# Designing a nanobody against a Sulfobacillus thioredoxin-like protein

The target is a thioredoxin-like fold domain-containing protein from Sulfobacillus, and the sequence here may be just one domain of it.

Target sequence: MAFLSDRDRQTLAEMFRDLKFPVHLELFINPDQEWSQHAQGILSEVVGLMPDLLHLETYHLEKNRLLAALYGVTAVPCIILRDKNEDDSGIRIIGIPAGYEFAVLVEDILDVSTGRNRLREKSLHYIRNLERDITMQVFVTPT

The binder is a nanobody (VHH) of 113 residues, numbered sequentially along the chain rather than by an antibody scheme.

Starting design: DVQLVESGGGLVQPGGSLRLSCAASESLLSIRTMAWYRQGPGEQRELVAVITLSGGHKYADSVKGRFTISRDNAKNMVYLLMSNLRPEDTAVYYCNRTDSPPWGQGTQVTVSS

A model of the two together, with the target as the first chain:
């Protein structure tokens, strides 16, 4: 099922014309969780709009536990953004990037791609009440 | 499917240096993240350093400032330059694609006076 409507895809593709440098998204998941699967689906569609500049790598929290430990990842789904040098931007997005958190993801991607200074501060975005016993609200369009 | 062969280990005195090599049987351009791990006697394997395709890297705190990871994609090689070696760096060192079994034979590093 597609997570982005045709209108959303067109709008996002227009916004992504402002991308300048590559952005690498690294997603840590638990493949048995529905919300991990949904985050993966959303990100796959997002990066597919600009495959020359947006790249996605997916890791399993348990299979890649040593890597997760090195990056300090303890909750999933978790998105890490890396800049053109594949350096860690310091941005972490925890939970499903849907609704208002999707706009945050898009803004963070654009800021990392263009090198804006405001994203050099450590940024941690939580969806409150979703850290451990996650009750998800998922925007699924079209249905 | 990818064969990774570690080499360059040996016996070295404290304060010494070694360069470990990891030769890949396939093009490293198809392997985004490469890593060095180590396992000391009676210890669990730990991740020491990672390097991405374009050269981004991260180190475990225990080796930061002393170890340098690098990769030569044209030669299908990944390296670990170890400086100012200490007895606690004694371990079998492994190269891997990010926690993916099977593990290779590794290369023994022994730091002893």
């Amino acid at each position: 099922m597609a997570f982005l409507s045709d209108r959303d895809r067109q709008t996002l593709a227009e916004m992504f014309r402002d991308l300048k440098f590559p952005v690498h998204l690294e997603l840590f998941i638990n493949p048995d969780q529905e919300w991990s699967q949904h985050a993966q689906g959303i990100l796959s569609e997002v990066v597919g709009l600009m495959p020359d500049l947006l790249h996605l790598e997916t890791y399993h929290l348990e299979k890649n536990r040593l890597l997760a430990a090195l990056y300090g990842v303890t909750a999933v789904p978790c998105i890490i953004l890396r800049d053109k040098n594949e350096d860690d931007s310091g941005i972490r997005i925890i939970g499903i990037p849907a609704g208002y958190e999707f706009a945050v993801l898009v803004e963070d991607i654009l800021d990392v791609s263009t090198g804006r200074n405001r994203l050099r501060e450590k940024s941690l975005h939580y969806i409150r009440n979703l850290e451990r016993d996650i009750t998800m609200q998922v925007f699924v369009t079209p249905t | 499917d990818v064969q990774l062969v570690e080499s360059g280990g040996g016996l070295v005195q404290p304060g010494g240096s070694l360069r470990l090599s990891c030769a890949a049987s396939e093009s490293l351009l198809s392997i985004r993240t490469m890593a060095w791990y180590r396992q000391g006697p009676g210890e669990q394997r730990e991740l020491v350093a990672v390097i991405t395709l374009s050269g981004g890297h991260k180190y475990a705190d225990s080796v930061k400032g002393r170890f340098t990871i690098s990769r030569d994609n044209a030669k299908n090689m990944v390296y670990l330059l170890m400086s100012n070696l200490r007895p606690e760096d004694t371990a079998v060192y492994y190269c891997n694609r990010t926690d993916s079994p099977p593990w290779g034979q590794g290369t023994q590093v022994t730091v002893s006076s």

The site on the target spans a helical stretch that includes L66, L67, L70 and Y71, strand residues such as H24, E57 and Y59, and loops carrying N64 and N85 through D87. Every structure and change in binding described here is computed, and none is measured.

Each round makes substitutions in the parent sequence, meaning the best design so far, and is compared with it.

## Round 1: R32->N

The binder's R32, in CDR1, hydrogen bonds to target H24 and forms a salt bridge with E86. With R32->N, predicted affinity falls below that of the parent sequence.

The variant has no reliable docked structure. Asparagine is shorter and neutral, so it probably cannot replace arginine's reach or charge. R32 stays.

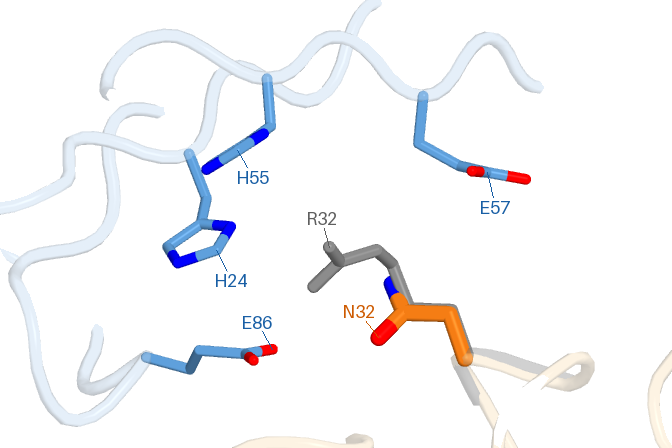
R32->N laid onto the parent's pose near target H24, E57 and E86, with the old side chain gray, the new one orange and target residues blue. Dashes in these pictures mark polar contacts in a single prediction; the text counts only contacts that most of the models share.

## Round 2: S54->R

In CDR2, the binder's S54 rests against target E86 and hydrogen bonds to it through both side chain and backbone. The predicted effect of S54->R is that binding gets stronger.

Arginine gives up the side-chain hydrogen bond but keeps the backbone one, and lies along both N85 and E86. A long, positive side chain plausibly suits this acidic loop. R54 joins the parent sequence.

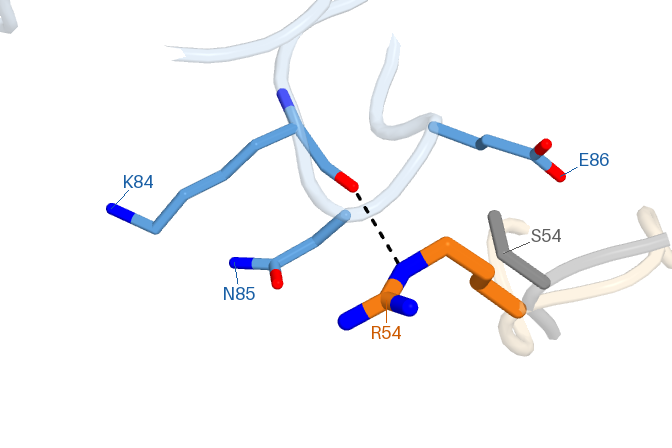
S54->R beside target K84, N85 and E86.

## Round 3: L53->V/R54->W

Both binder residues make backbone hydrogen bonds to target E86, and R54 also leans on N85 and E86. The computed verdict on L53->V/R54->W is sharply reduced binding.

No dependable pose emerges. Tryptophan removes the positive charge and branched valine may strain the loop, but their effects can't be separated here. Neither is kept.

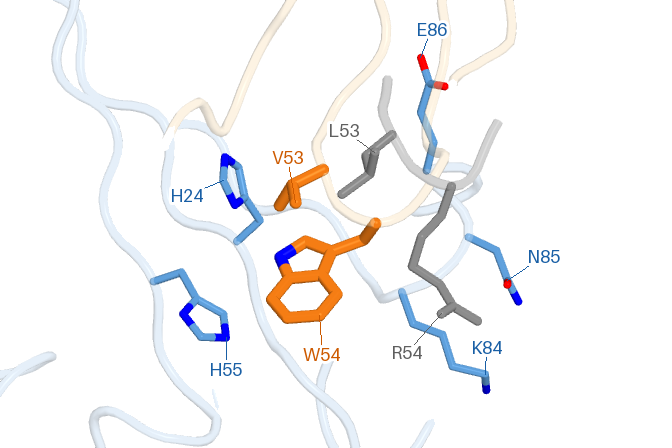
L53->V/R54->W with target H24, N85 and E86.

## Round 4: H57->T

The binder's H57, in CDR2, has no steady contact with the target. Here's what H57->T is predicted to do: it lowers affinity.

The variant's placement is uncertain, and the contacts don't explain the loss. H57 stays.

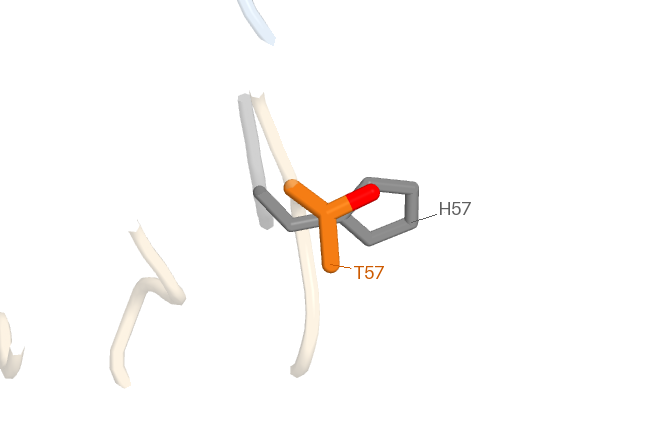
H57->T, with no target residue close enough to draw.

## Round 5: L53->P

The binder's L53 reaches target E86 through a backbone hydrogen bond. After L53->P, modelled affinity is diminished.

The complex can't be placed with confidence. Proline lacks a backbone NH and restricts the chain's shape, either of which could disturb that bond. L53 is retained.

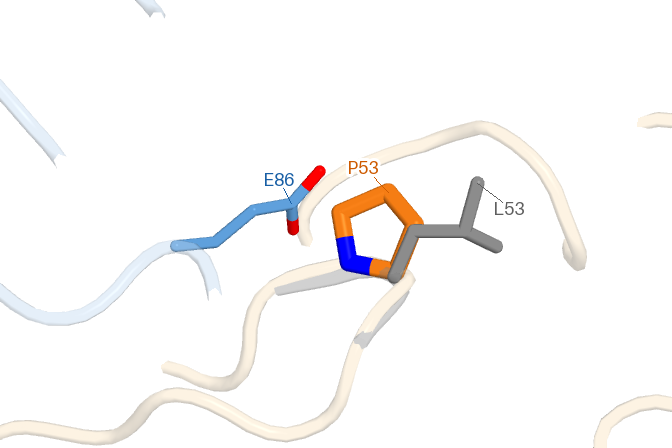
L53->P overlaid on the parent's pose beside target E86.

## Round 6: D99->W

In CDR3, the binder's D99 sits against target N64 and L66 and hydrogen bonds to the backbone of L66 and L67. The predicted effect of D99->W is weaker binding.

No clear binding mode is found. Aspartate is well suited to accepting hydrogen bonds from exposed NH groups near the start of a helix, a job that bulky tryptophan cannot do. D99 stays.

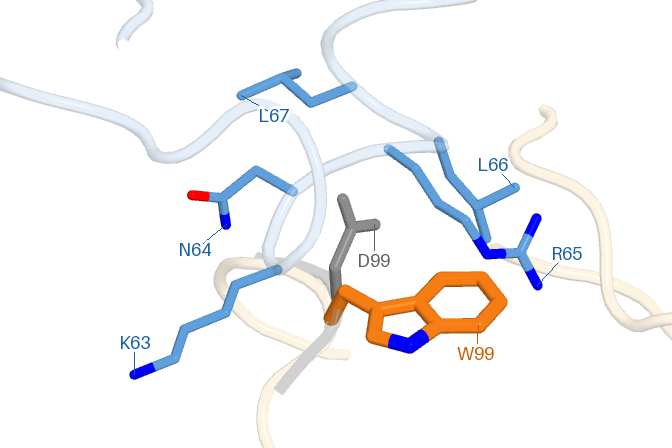
D99->W laid onto the parent's pose near target N64, L66 and L67.

## Round 7: R54->F

The binder's R54 lies along target N85 and E86, with its backbone bonded to E86. The predicted verdict on R54->F is greatly reduced binding.

This variant also lacks a trustworthy pose. Serine and arginine both dock here, while neither aromatic variant does, suggesting that the acidic loop prefers a polar neighbor. R54 remains.

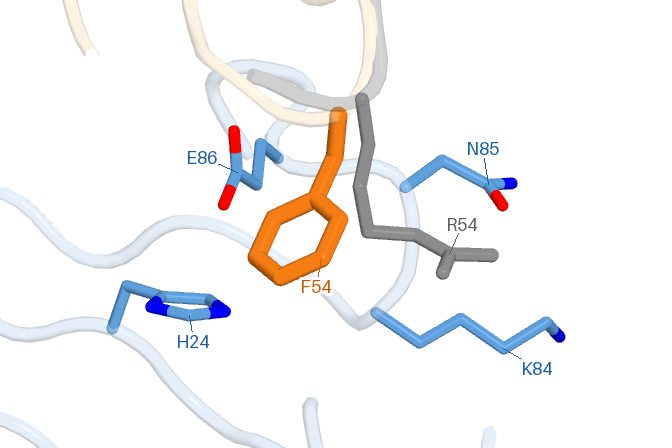
R54->F superimposed on the parent's pose by target K84, N85 and E86.

## Round 8: R32->Y

In the current parent sequence, the binder's R32 forms salt bridges with target E57 and E86. R32->Y is expected to lower affinity a great deal.

The docking is unresolved. Tyrosine is larger than the asparagine tried earlier but just as neutral, so the two results point toward a need for positive charge between these glutamates. R32 is kept.

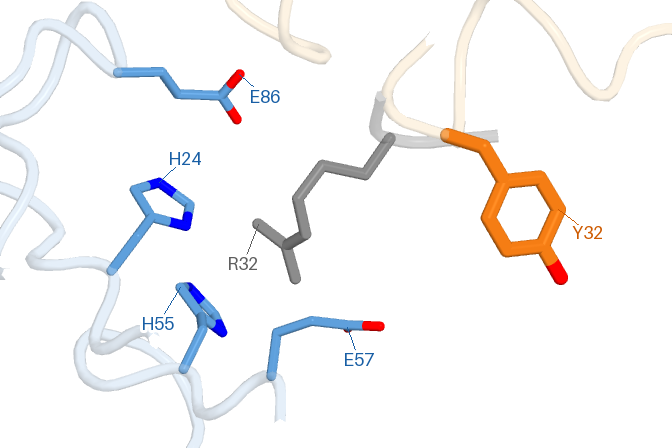
R32->Y laid onto the parent's pose among target H24, E57 and E86.

## Round 9: K58->A

The binder's K58, in CDR2, lies against target L70 and Y71. With K58->A, predicted affinity stays about where it was.

The pose shifts, bringing A58 onto L66. Binder T33 gains contact with L67, and V50 with L66 and L67. In the framework, Y37 leaves L66, and L47 leaves L67 and L70. These gains and losses appear to cancel, so lysine seems dispensable, but the parent sequence is unchanged.

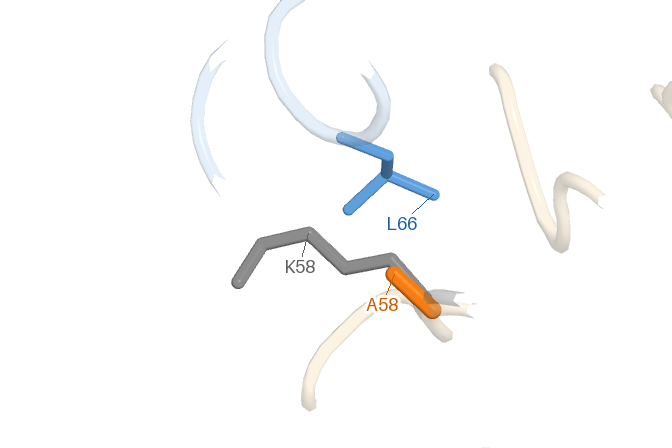
K58->A beside target L66, with the old binder laid onto the new pose.

## Round 10: T52->S/D99->P

The binder's T52, in CDR2, touches and hydrogen bonds to target E86, while D99 holds the backbone of L66 and L67. The computed effect of T52->S/D99->P is much weaker binding.

There is no credible pose to inspect. Proline cannot reproduce aspartate's side-chain hydrogen bonds, though losing threonine's methyl group may also matter. Both substitutions are dropped.

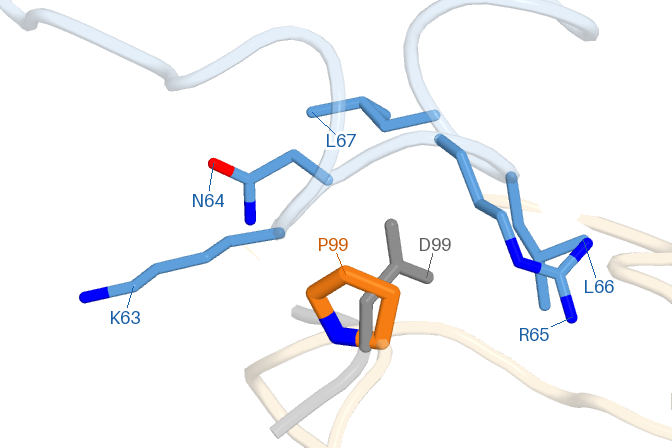
D99->P overlaid on the parent's pose near target N64, L66 and L67.

## Round 11: G56->N

The binder's G56, in CDR2, only grazes target N85, E86 and D87. The modelled verdict on G56->N is a large loss of binding.

The variant finds no convincing position. A side chain here may crowd the target's loop, or CDR2 may depend on glycine's flexibility. G56 stays.

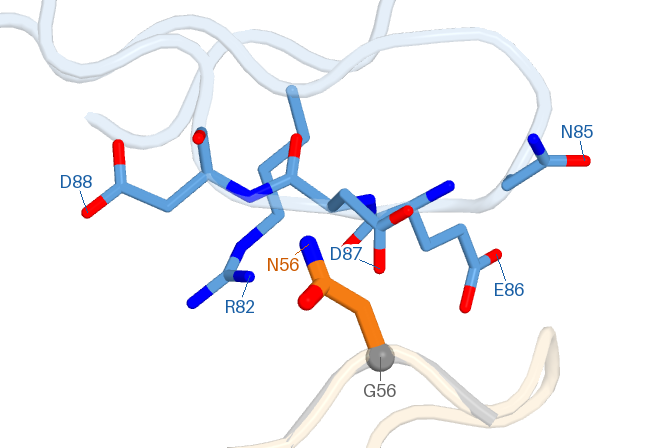
G56->N laid onto the parent's pose beside target N85, E86 and D87.

## Round 12: D99->S

This round returns to the binder's D99, which meets target N64 and bonds to the backbone of L66 and L67. D99->S is predicted to lower affinity.

The pose is again uncertain. Serine is small, so bulk alone can't account for the losses at this position. Its hydroxyl is probably a poor stand-in for a carboxylate, and D99 remains.

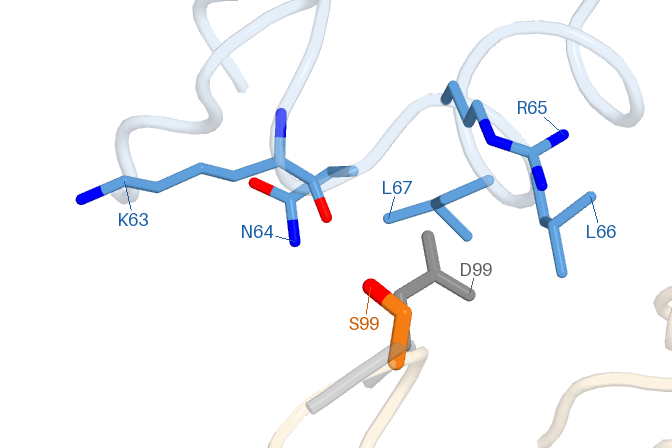
D99->S superimposed on the parent's pose near target N64, L66 and L67.

## Round 13: G56->R

The binder's G56 sits at the edge of the target's N85 to D87 loop. With G56->R, expected affinity is lower than the parent's.

No firm pose results. Even a charge that complements the loop doesn't help, which fits the idea that this position needs glycine's small size or flexibility. G56 is kept.

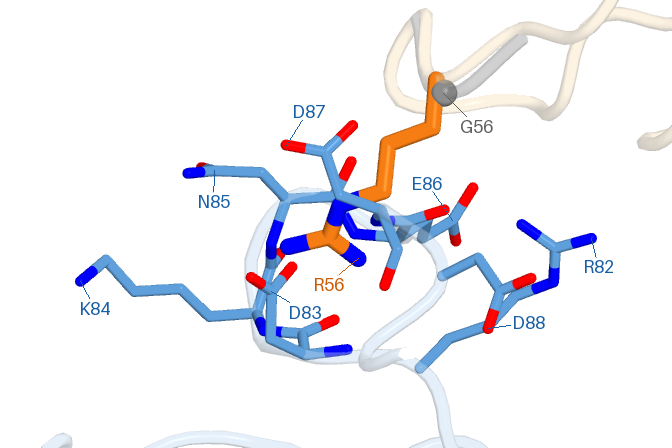
G56->R laid onto the parent's pose along the target stretch from R82 to D88.

## Round 14: D99->Q

The binder's D99 still contacts target N64 and the backbone of L66 and L67. The expected effect of D99->Q is that binding gets far weaker.

The variant can't be docked reliably. Glutamine can hydrogen bond, but it is longer and uncharged. Taken together, the replacements suggest that this pose relies on aspartate's short reach and negative charge. D99 stays.

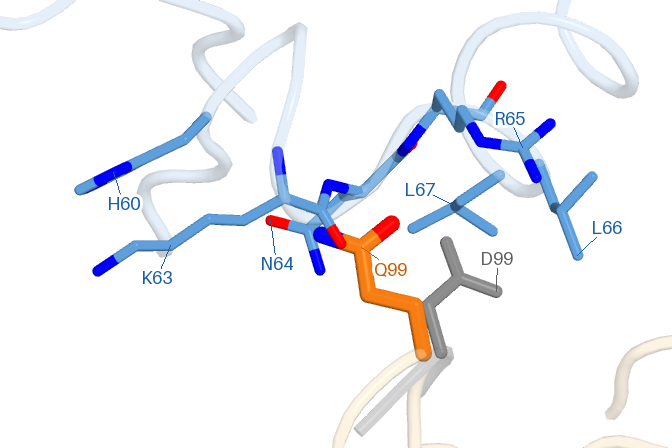
D99->Q overlaid on the parent's pose near target K63, N64, L66 and L67.

## Round 15: T33->V/K58->N

In the parent sequence, the binder's T33 in CDR1 just brushes target Y59, and K58 rests on L70 and Y71. The computed verdict on T33->V/K58->N is greatly improved binding.

The pose shifts. V33 packs against Y59 and L67, while N58 contacts L66 and hydrogen bonds to its backbone. Binder V50 gains contact with L66, T52 with Y71, and L53 with E86. As in round 9, Y37 leaves L66, and L47 leaves L67 and L70.

Valine swaps threonine's hydroxyl for a methyl group, which should suit this hydrophobic patch, and asparagine adds a polar anchor. K58->A lost the same framework contacts with no net change, so removing lysine is probably not the whole explanation. Neither new substitution is tested alone, so the credit is shared, and both are carried forward.

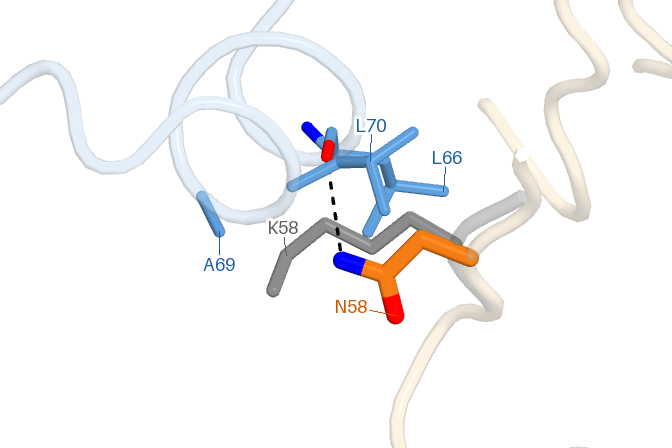
K58->N near target L66, A69 and L70, with the old binder laid onto the new pose.

## Round 16: T98->N

In the shifted pose, the binder's T98 in CDR3 sits against target Y59. Here's what T98->N does in the prediction: it raises affinity.

N98 hydrogen bonds to target N64. Its amide reaches a little farther than threonine's hydroxyl, and the new bond seems to outweigh the former packing. N98 enters the parent sequence.

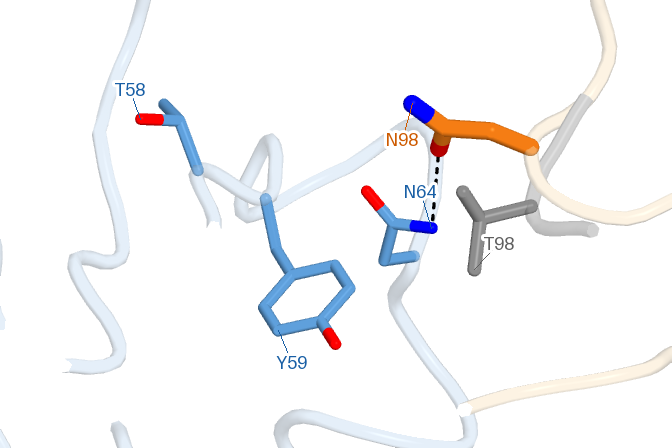
T98->N with target T58, Y59 and N64.

## Round 17: V50->L/H57->V

In CDR2, the binder's V50 contacts target L66, and H57 skims L70. After V50->L/H57->V, predicted affinity is far below the parent's.

L50 reaches both L66 and L67, V57 still only skims L70, and binder N98 gains contact with Y59. However, R54 loses a hydrogen bond to the backbone of target N85. The larger leucine may nudge CDR2 out of place, but replacing H57 was also unfavorable in round 4, so neither substitution can be singled out. Both are discarded.

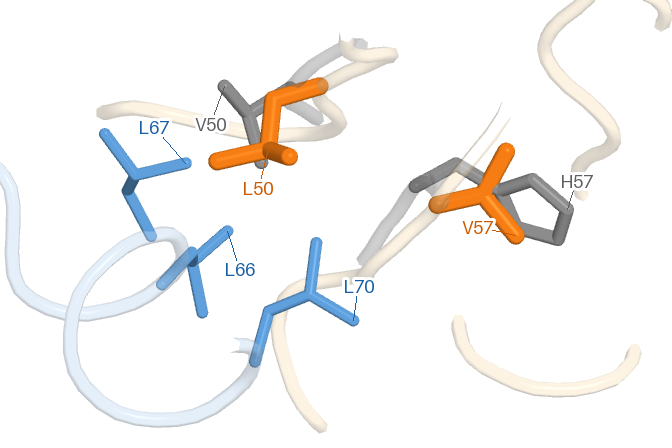
V50->L/H57->V against target L66, L67 and L70.

## Round 18: N98->Q

The binder's N98 hydrogen bonds to target N64. The modelled effect of N98->Q is that binding gets neither stronger nor weaker.

The longer glutamine bonds to E57 instead and lies against Y59, while binder R32 loses its packing on E57. This looks like an even trade, and N98 stays.

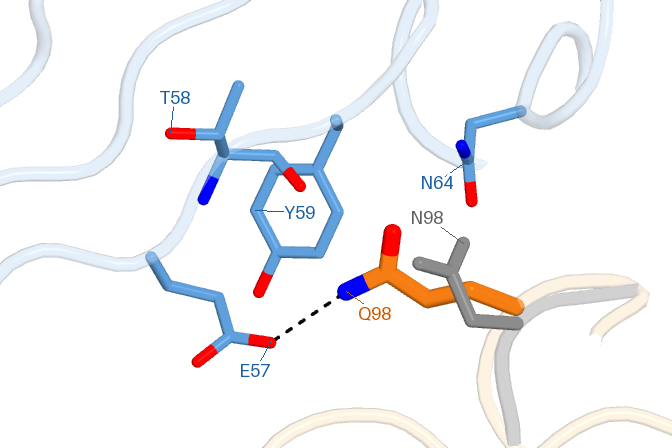
N98->Q among target E57, Y59 and N64.

## The final design

The best design comes from round 16 and carries T33->V/S54->R/K58->N/T98->N. It is predicted to bind far better than the starting design, with a confidently modelled interface.

Final sequence: DVQLVESGGGLVQPGGSLRLSCAASESLLSIRVMAWYRQGPGEQRELVAVITLRGGHNYADSVKGRFTISRDNAKNMVYLLMSNLRPEDTAVYYCNRNDSPPWGQGTQVTVSS

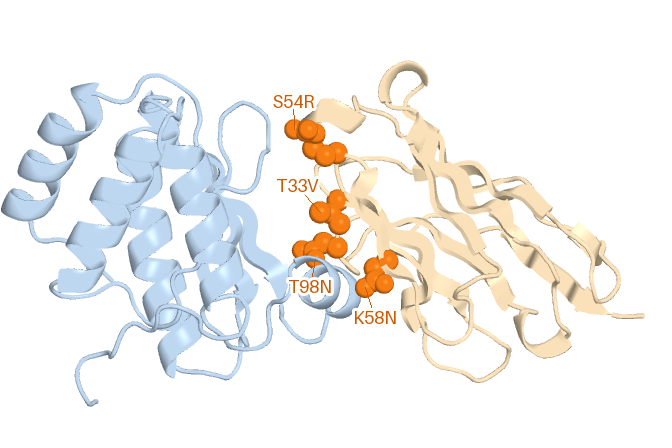
The final complex, with the target pale blue, the binder pale orange and the side chains that differ from the start as orange spheres.

## What this target wants from a binder

The predictions favor arginines facing the target's acidic residues. In the final complex, binder R32 forms salt bridges with E26 and E86 and hydrogen bonds to H24, despite the like charge of target R82 nearby. Binder R54 pairs with D87 and bonds to the backbone of N85, while L53 rests on E86.

Over the hydrophobic patch, they favor modest side chains: binder V33 on target Y59 and L67, L47 and V50 on L66, and T52 on Y71. Amides supply hydrogen bonds around the edge, from binder N58 to the backbone of L66 and from N98 to N64. Glutamine does about as well at 98.

The predictions argue against neutral replacements for binder R32, aromatics at 54, proline at 53, side chains at 56, and replacing H57 or D99. Those at 99 were all tried before the pose shifted, however, and the final D99 lies against target K63 instead. Extra hydrophobic contact is no guarantee either, since the variant with L50 and V57 gains some and is still predicted to bind much more weakly.